# Fitting a nanobody to arsenate reductase

This site on arsenate reductase from Pseudomonadota mixes acidic and amide side chains with tyrosines and small hydrophobic patches. A binder has to cover the nonpolar surfaces while offering new partners to polar groups that would otherwise bond with water.

Target sequence: MSLTIYHNPKCSKSRATLAIIREAGIEPTIVEYLNTPLTVAEIKRLLMESELSPFDAIRKEVDVYQQYIANQTLTDDEIIELIATYPALLNRPFVSGPKGAKLCRPPELVKALL

Starting nanobody: QVQLQESGGGLVQAGSSLRLACAATGSIFSTNNMGWYRQAPGKQRGMVAIIAIDGRTIYADSVKGRFTISRDNAKNTVYLQMNSLKPEDTATYYCHALSPYPKDEYKPLPQYWGQGTQVTVSS

Predicted complex (target, then binder):
Amino acid sequence: MSLTIYHNPKCSKSRATLAIIREAGIEPTIVEYLNTPLTVAEIKRLLMESELSPFDAIRKEVDVYQQYIANQTLTDDEIIELIATYPALLNRPFVSGPKGAKLCRPPELVKALL
Amino acid sequence: QVQLQESGGGLVQAGSSLRLACAATGSIFSTNNMGWYRQAPGKQRGMVAIIAIDGRTIYADSVKGRFTISRDNAKNTVYLQMNSLKPEDTATYYCHALSPYPKDEYKPLPQYWGQGTQVTVSS
């Protein structure tokens, strides 16, 4: 089974999600998306497979949201462009695999992908 | 030392064009996404356009099709070409640089602001 986790090791939910995957006997591909930003195409695919709008996939507590999104009328594609431009906007962790993708908040949602 | 310096503002009639320039220090220019914001009296500062390090651009809906952001890597300069200006474009325009590379996602991203240049569009 081939899983990818879009991981931030400083985020407790990201660490908890990785632990659940490993407890199931799976070693996932780990993408540290803050260091290796996702492309627009990769973000679109994750959102489609997770069945999330771009707005539901962003962290609303970060300064970039307040500066660029909270006071603007933006399309979904423009929000996706902002995520590619400012990776810290992306909520975490996303996990993708053969069964689809999920934003694992809470971490236990990853079990549906195992 | 001045890190971002805007120029090119002025008073013009509606329908006119202006080109704003923002000269940046090389270290800021090469490591930050660059952009323009504007603030009219009594309004919040709002994004106008962003150009990423990789050249991708993002525009506020109110300026799409009229404004173009570009960068000249040899001069460490970002431009905002403003065509078909309207009285509602009247604002102070600020150059902005924002690092996309947080060392800690729980801390603010490093950013820089210019002092601003005034654009006034008369009817």

All structures and outcomes here are computed, not measured. Numbering runs sequentially along each chain, without an antibody scheme. Each trial makes replacements in the working design, the best so far, either in its binding loops (CDR1 to CDR3) or in the framework supporting them.

## Trial 1

How would you summarise the effect of P100E on binding?

Prediction: Binding is enhanced. In the binder's CDR3, Pro100 only grazes target Thr85, Tyr86 and Pro87, whereas glutamate packs against Tyr86. Binder Leu98 gains a backbone hydrogen bond to that tyrosine and binder Asp104 a salt bridge to target Lys10, though some other contacts lapse. Removing proline's rigid ring may let the loop settle. P100E is carried forward.

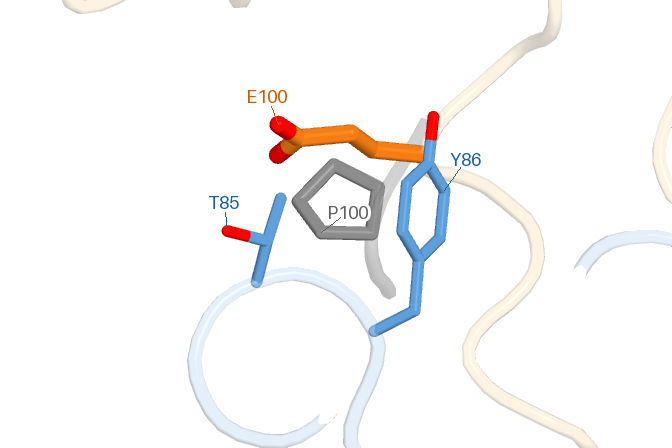
P100E beside target Thr85 and Tyr86, with the old side chain gray, the new one orange and target residues blue. Only one of the repeated predictions is pictured each time, with dashes for its possible hydrogen bonds; the discussion ignores those that don't recur across predictions.

## Trial 2

Which label fits I50F+D104G+Y106W+L109V: beneficial, detrimental or neutral?

Prediction: Strongly detrimental, and the set is discarded. Beforehand, binder Ile50 rests on target Tyr68, binder Asp104 and Tyr106 engage target Lys10, and binder Leu109 lies against target Asp63 and Tyr86. The variant cannot be placed reliably, and no single replacement can be blamed.

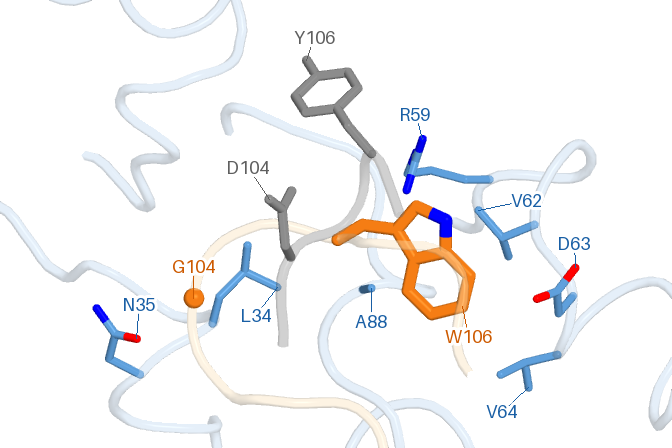
Y106W and D104G laid onto the earlier pose, with target Leu34, Arg59 and Val62.

## Trial 3

Does L98G give the target a stronger partner than the working design?

Prediction: No, a much weaker one is expected, so leucine stays. In CDR3, Leu98 contacts target Val64, Tyr68 and Tyr86. Glycine has no side chain to cover this patch and loosens the backbone, either of which may explain why this variant finds no dependable pose.

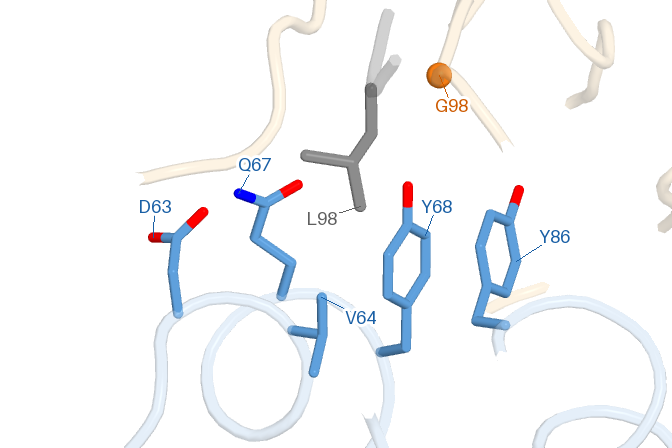
L98G with target Val64, Tyr68 and Tyr86.

## Trial 4

Is E105Y good or bad news for binding?

Prediction: Bad news, as modelled binding suffers greatly. Glu105 in CDR3 forms salt bridges with target Arg59 and Arg92 and a hydrogen bond with target Asn8. A bulky, uncharged tyrosine probably suits that basic patch poorly, although the variant's placement is uncertain. Glutamate stays.

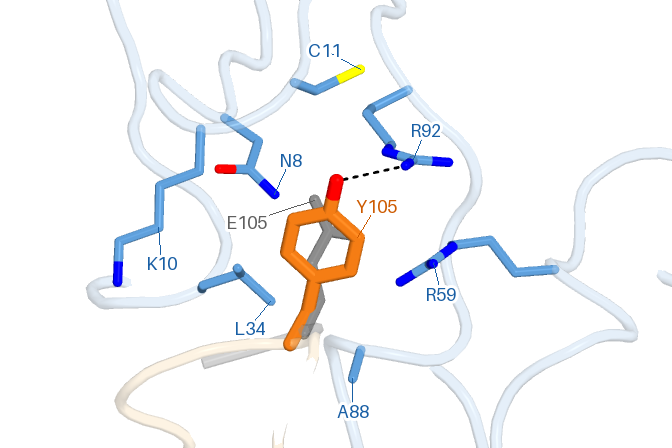
E105Y with target Asn8, Arg59 and Arg92.

## Trial 5

In which direction does N32Y+A52T+L98G+E100H push binding?

Prediction: Sharply upward, and all four replacements join the working design. Position 32 in CDR1 has no lasting contact before or after, and Thr52 in CDR2 just reaches target Thr85. In CDR3, Gly98 and His100 give up their predecessors' packing on target Tyr86. The nanobody shifts, so that its Met47 gains a backbone hydrogen bond to target Gln72 and packs against target Glu78, while its Ile58 meets target Glu81.

L98G is harmful alone, so its effect appears to depend on its companions and the pose. No single replacement can take the credit.

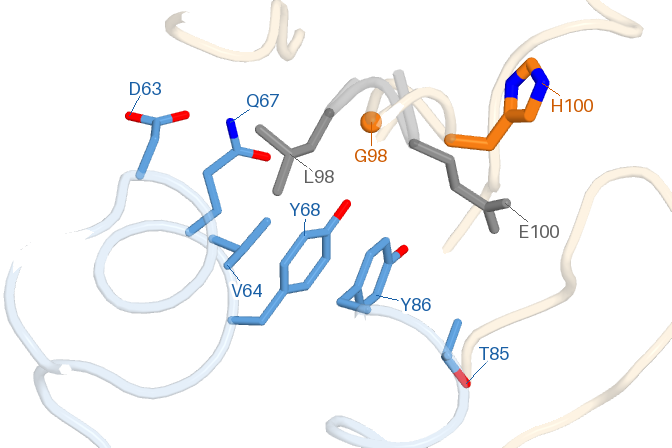
L98G and E100H with target Val64, Tyr68 and Tyr86.

## Trial 6

Does L109N gain or lose affinity relative to the working design?

Prediction: It loses much of its computed affinity and is dropped. Leu109 in CDR3 packs against target Val64 while its backbone bonds to target Asp63 and Gln67. Polar asparagine may fail to seat this stretch of loop, but there is no trustworthy pose to confirm that.

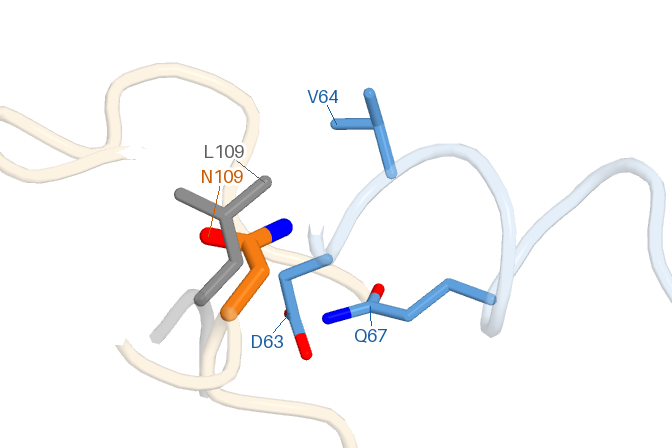
L109N laid onto the earlier pose, with target Asp63, Val64 and Gln67.

## Trial 7

What, in brief, is the consequence of I50V for binding?

Prediction: Binding is greatly reduced, so isoleucine stays. Ile50 in CDR2 leans on target Tyr68. Valine is also branched and hydrophobic, only one carbon smaller, yet the variant has no reliable placement. The fit against the ring probably needs isoleucine's reach.

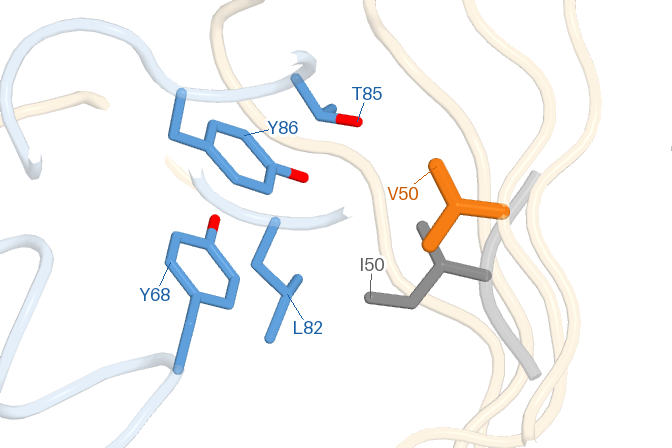
I50V with target Tyr68, Leu82 and Tyr86.

## Trial 8

Is N33D best labelled beneficial, detrimental or neutral?

Prediction: Highly beneficial, and it is carried forward. Asn33 in CDR1 hydrogen-bonds to target Tyr86, and aspartate keeps that bond while adding packing. A carboxylate may be the better acceptor for the tyrosine hydroxyl. Elsewhere, binder Gln44 gains a hydrogen bond to target Thr73 and binder Tyr101 meets target Asp63, while binder Glu105 loses its salt bridge to target Arg59.

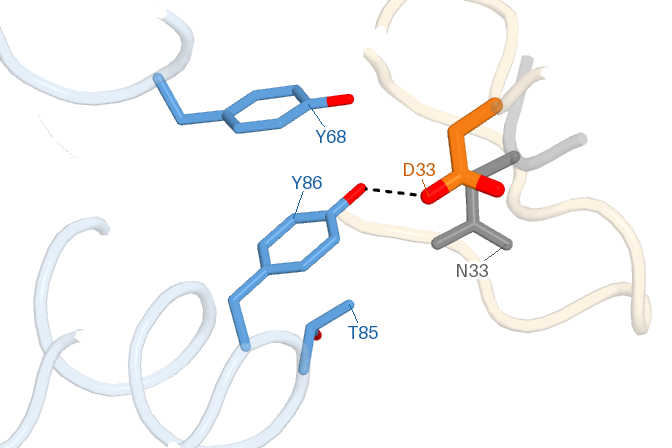
N33D with target Tyr68, Thr85 and Tyr86.

## Trial 9

Would G98S make the nanobody a stronger partner?

Prediction: No, a far weaker one is expected, so glycine stays. Binder Gly98 only brushes target Gln67 and Tyr68. Serine adds a hydrogen bond to Gln67, but neighbouring binder Ser99 loses its backbone bonds to both residues, and binder Tyr101 comes off Tyr68. The new bond seems to cost the loop a more useful shape.

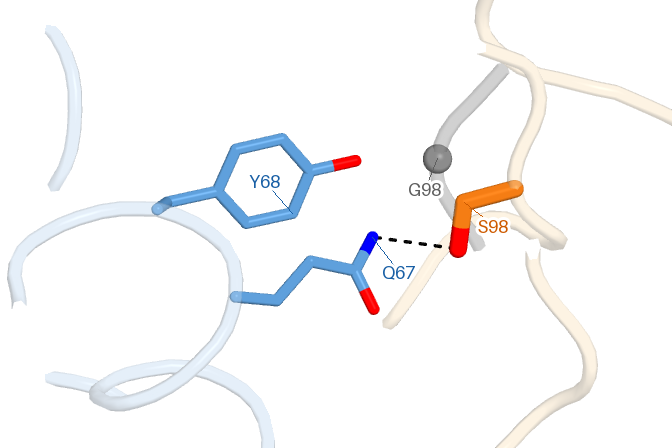
G98S with target Gln67 and Tyr68.

## Trial 10

What sort of news is K107Y for binding?

Prediction: Bad news, with a steep fall in modelled binding, so lysine stays. Lys107 in CDR3 hardly reaches target Asp63, and the variant cannot be positioned with confidence. Losing a positive charge near an acidic surface could matter, but the contacts do not explain so large an effect.

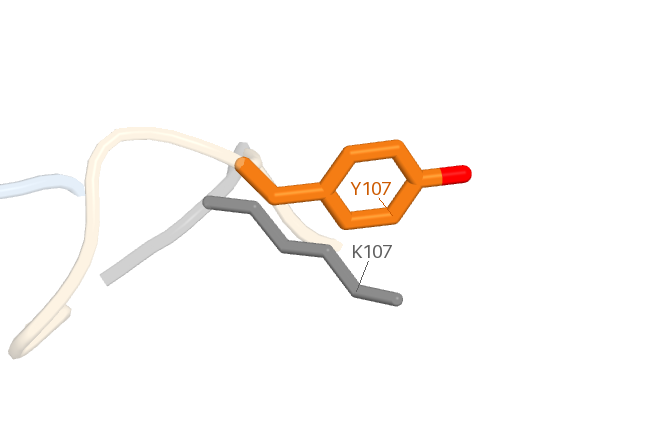
K107Y laid onto the earlier pose, with no target residue near enough to draw.

## Trial 11

Which way does S99H move binding?

Prediction: It stays about level, and serine is retained. Both residues bond to target Gln67 and Tyr68 through the CDR3 backbone, which probably explains why exchanging the side chain matters little.

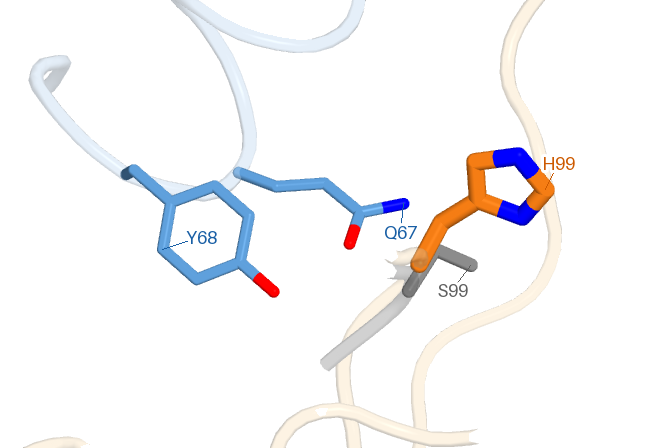
S99H with target Gln67 and Tyr68.

## Trial 12

Is affinity gained or lost with Y106L?

Prediction: Neither, as computed affinity is roughly conserved. Tyr106 in CDR3 now only skims target Arg59 and Val62, and leucine makes no persistent contact. The ring appears to contribute little in this pose. The working design is unchanged.

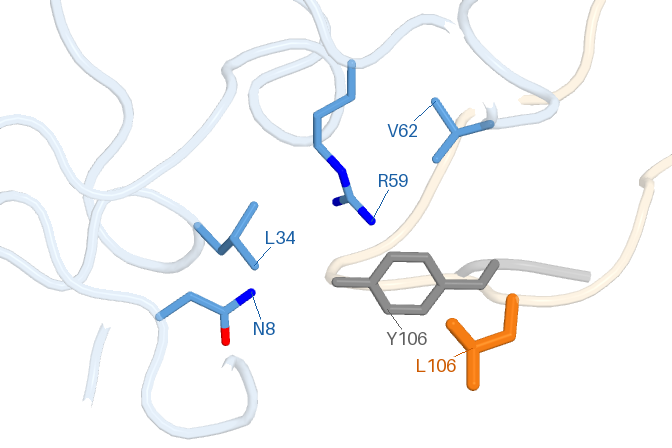
Y106L with target Leu34, Arg59 and Val62.

## Trial 13

How would you sum up the effect of H100P+Y101E+Y106S+P110E?

Prediction: Binding is greatly reduced, and the set is discarded. Binder Tyr101 hydrogen-bonds to target Asp63 and Gln67 and lies against target Val64, Tyr68 and Tyr86. The backbone of binder Pro110 also bonds to Gln67, while binder His100 and Tyr106 are marginal. None of the new CDR3 residues holds a contact. Trading the tyrosine for an acid near Asp63 is a plausible cause, but it is not tested alone.

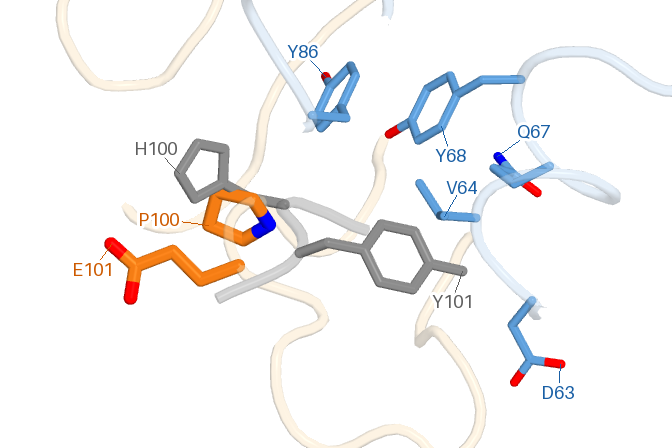
Y101E and H100P with target Asp63, Gln67, Tyr68 and Tyr86.

## Trial 14

Would you call G98M beneficial, detrimental or neutral?

Prediction: Strongly detrimental, so glycine stays. Where binder Gly98 makes only slight contact, methionine packs against target Asp63, Val64, Gln67 and Tyr68. However, the pose moves, breaking the hydrogen bonds from framework Gln44 and Met47 to target Thr73 and Gln72. The added bulk apparently disturbs the wider fit.

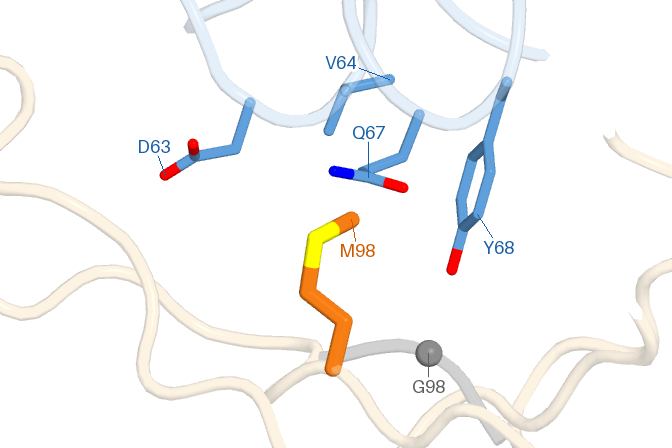
G98M with target Asp63, Val64, Gln67 and Tyr68.

## Trial 15

Does the target get a stronger partner from Y106F?

Prediction: No, a roughly equivalent one is expected, and tyrosine stays. Removing the hydroxyl from binder Tyr106 exchanges glancing contact with target Arg59 and Val62 for glancing contact with target Lys10. The hydroxyl therefore seems dispensable.

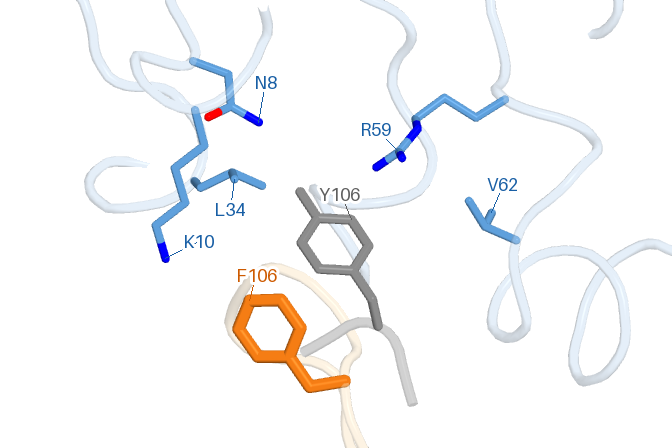
Y106F with target Lys10, Arg59 and Val62.

## Trial 16

Does I50Y+R56Y+Y106W+P108R bring good or bad news for binding?

Prediction: Bad news, as modelled binding suffers badly, and the set is dropped. In CDR2, Ile50 sits against target Tyr68 and Arg56 pairs with target Glu81, while Tyr106 and Pro108 in CDR3 lie at the fringe. Crowding at binder position 50 is conceivable, but with simultaneous replacements and no credible pose, the cause is unresolved.

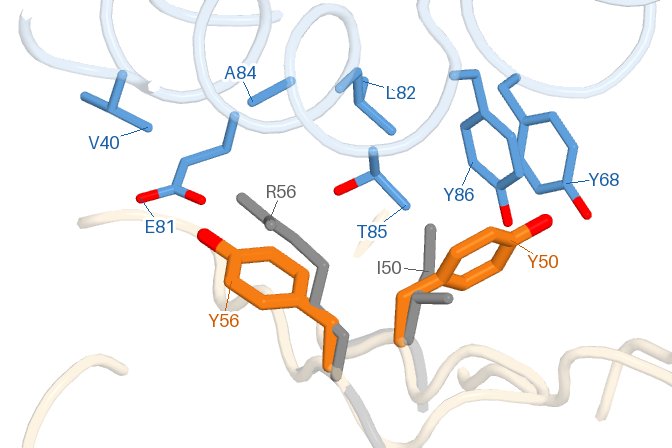
R56Y and I50Y laid onto the earlier pose, with target Tyr68, Glu81 and Thr85.

## Trial 17

Where does Y106H push binding?

Prediction: Nowhere much, so the working design stands. Like binder Tyr106, histidine only grazes target Arg59 and Val62, and it also brushes target Asp63. This again suggests a tolerant position at the edge of the interface.

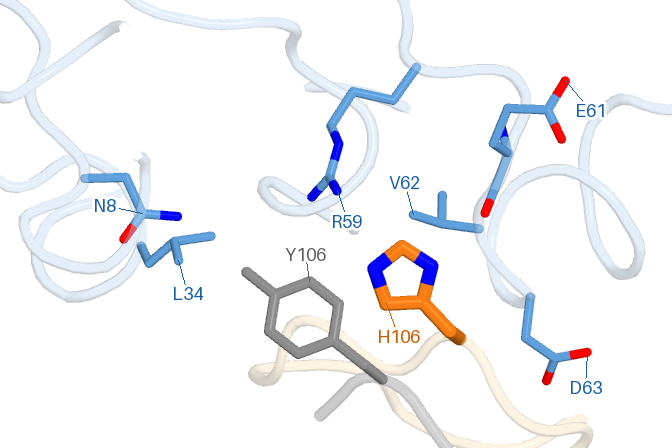
Y106H with target Arg59, Val62 and Asp63.

## Trial 18

Does the R56I variant gain or lose affinity?

Prediction: Neither, since expected affinity hardly changes, and arginine stays. Arg56 in CDR2 forms a salt bridge with target Glu81, packs against target Ala84 and hydrogen-bonds to target Thr85. Isoleucine keeps only a light touch on Thr85. Binder Lys64 takes over the pairing with Glu81, which may compensate.

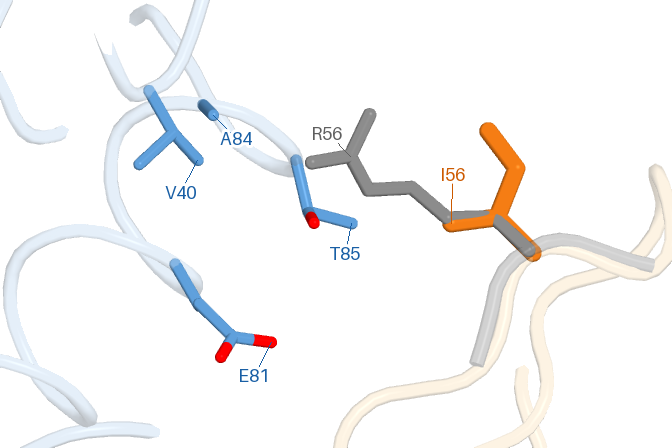
R56I with target Glu81, Ala84 and Thr85.

## Trial 19

In summary, what does P108H do to binding?

Prediction: Binding is essentially unaltered, and proline stays. Pro108 in CDR3 scarcely meets target Asp63, whereas histidine packs against it and forms a hydrogen bond. Binder Glu105 also regains its salt bridge to target Arg59, but binder Tyr101 loses packing on target Tyr86. The gains and the loss may cancel.

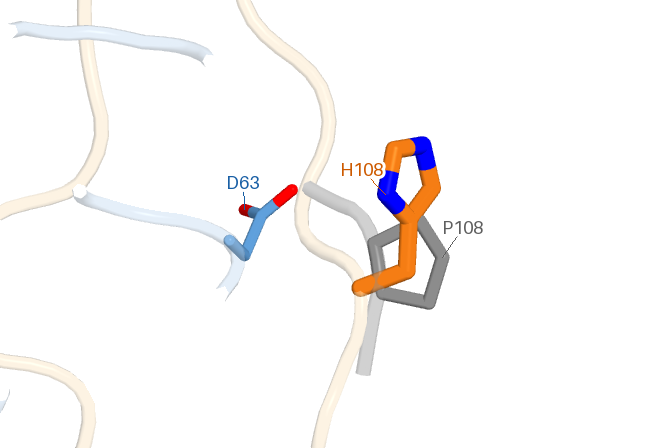
P108H with target Asp63.

## The resulting design

The best design carries N32Y+N33D+A52T+L98G+P100H and is predicted to bind far better than the starting nanobody, with a confidently modelled interface.

Final sequence: QVQLQESGGGLVQAGSSLRLACAATGSIFSTYDMGWYRQAPGKQRGMVAIITIDGRTIYADSVKGRFTISRDNAKNTVYLQMNSLKPEDTATYYCHAGSHYPKDEYKPLPQYWGQGTQVTVSS

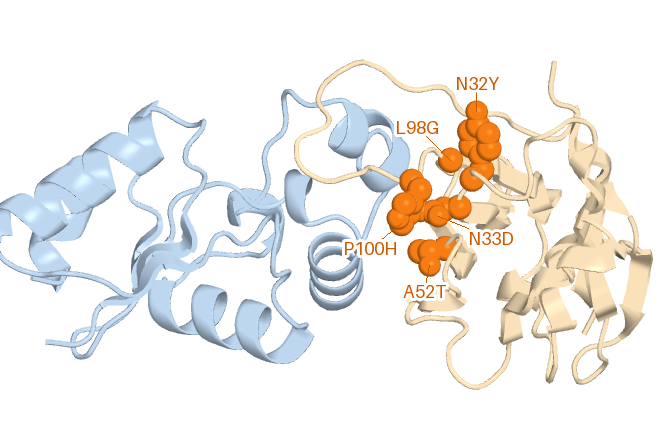
The final complex, with the target pale blue, the binder pale orange and side chains that differ from the start as orange spheres.

## What this target wants from a binder

The predictions favor a close fit around target Tyr68 and Tyr86. On the binder, that means isoleucine at 50, a small acidic hydrogen-bond acceptor at 33 and, judging from its contacts, tyrosine at 101. The backbone at binder positions 99, 109 and 110 supplies hydrogen bonds around target Gln67, with leucine preferred over asparagine at 109. Binder Gln44, Met47, Ile58 and Asp61 extend the interface across target Gln72 to Thr85, although no trial varies them.

In the final pose, the predictions favor glycine at binder position 98 and tolerate the single replacements tried at 56, 99, 106 and 108. They argue against shortening binder Ile50, putting tyrosine in place of binder Lys107 or (in the earlier pose) Glu105, and adding a side chain at 98 that gains local contacts while breaking hydrogen bonds elsewhere.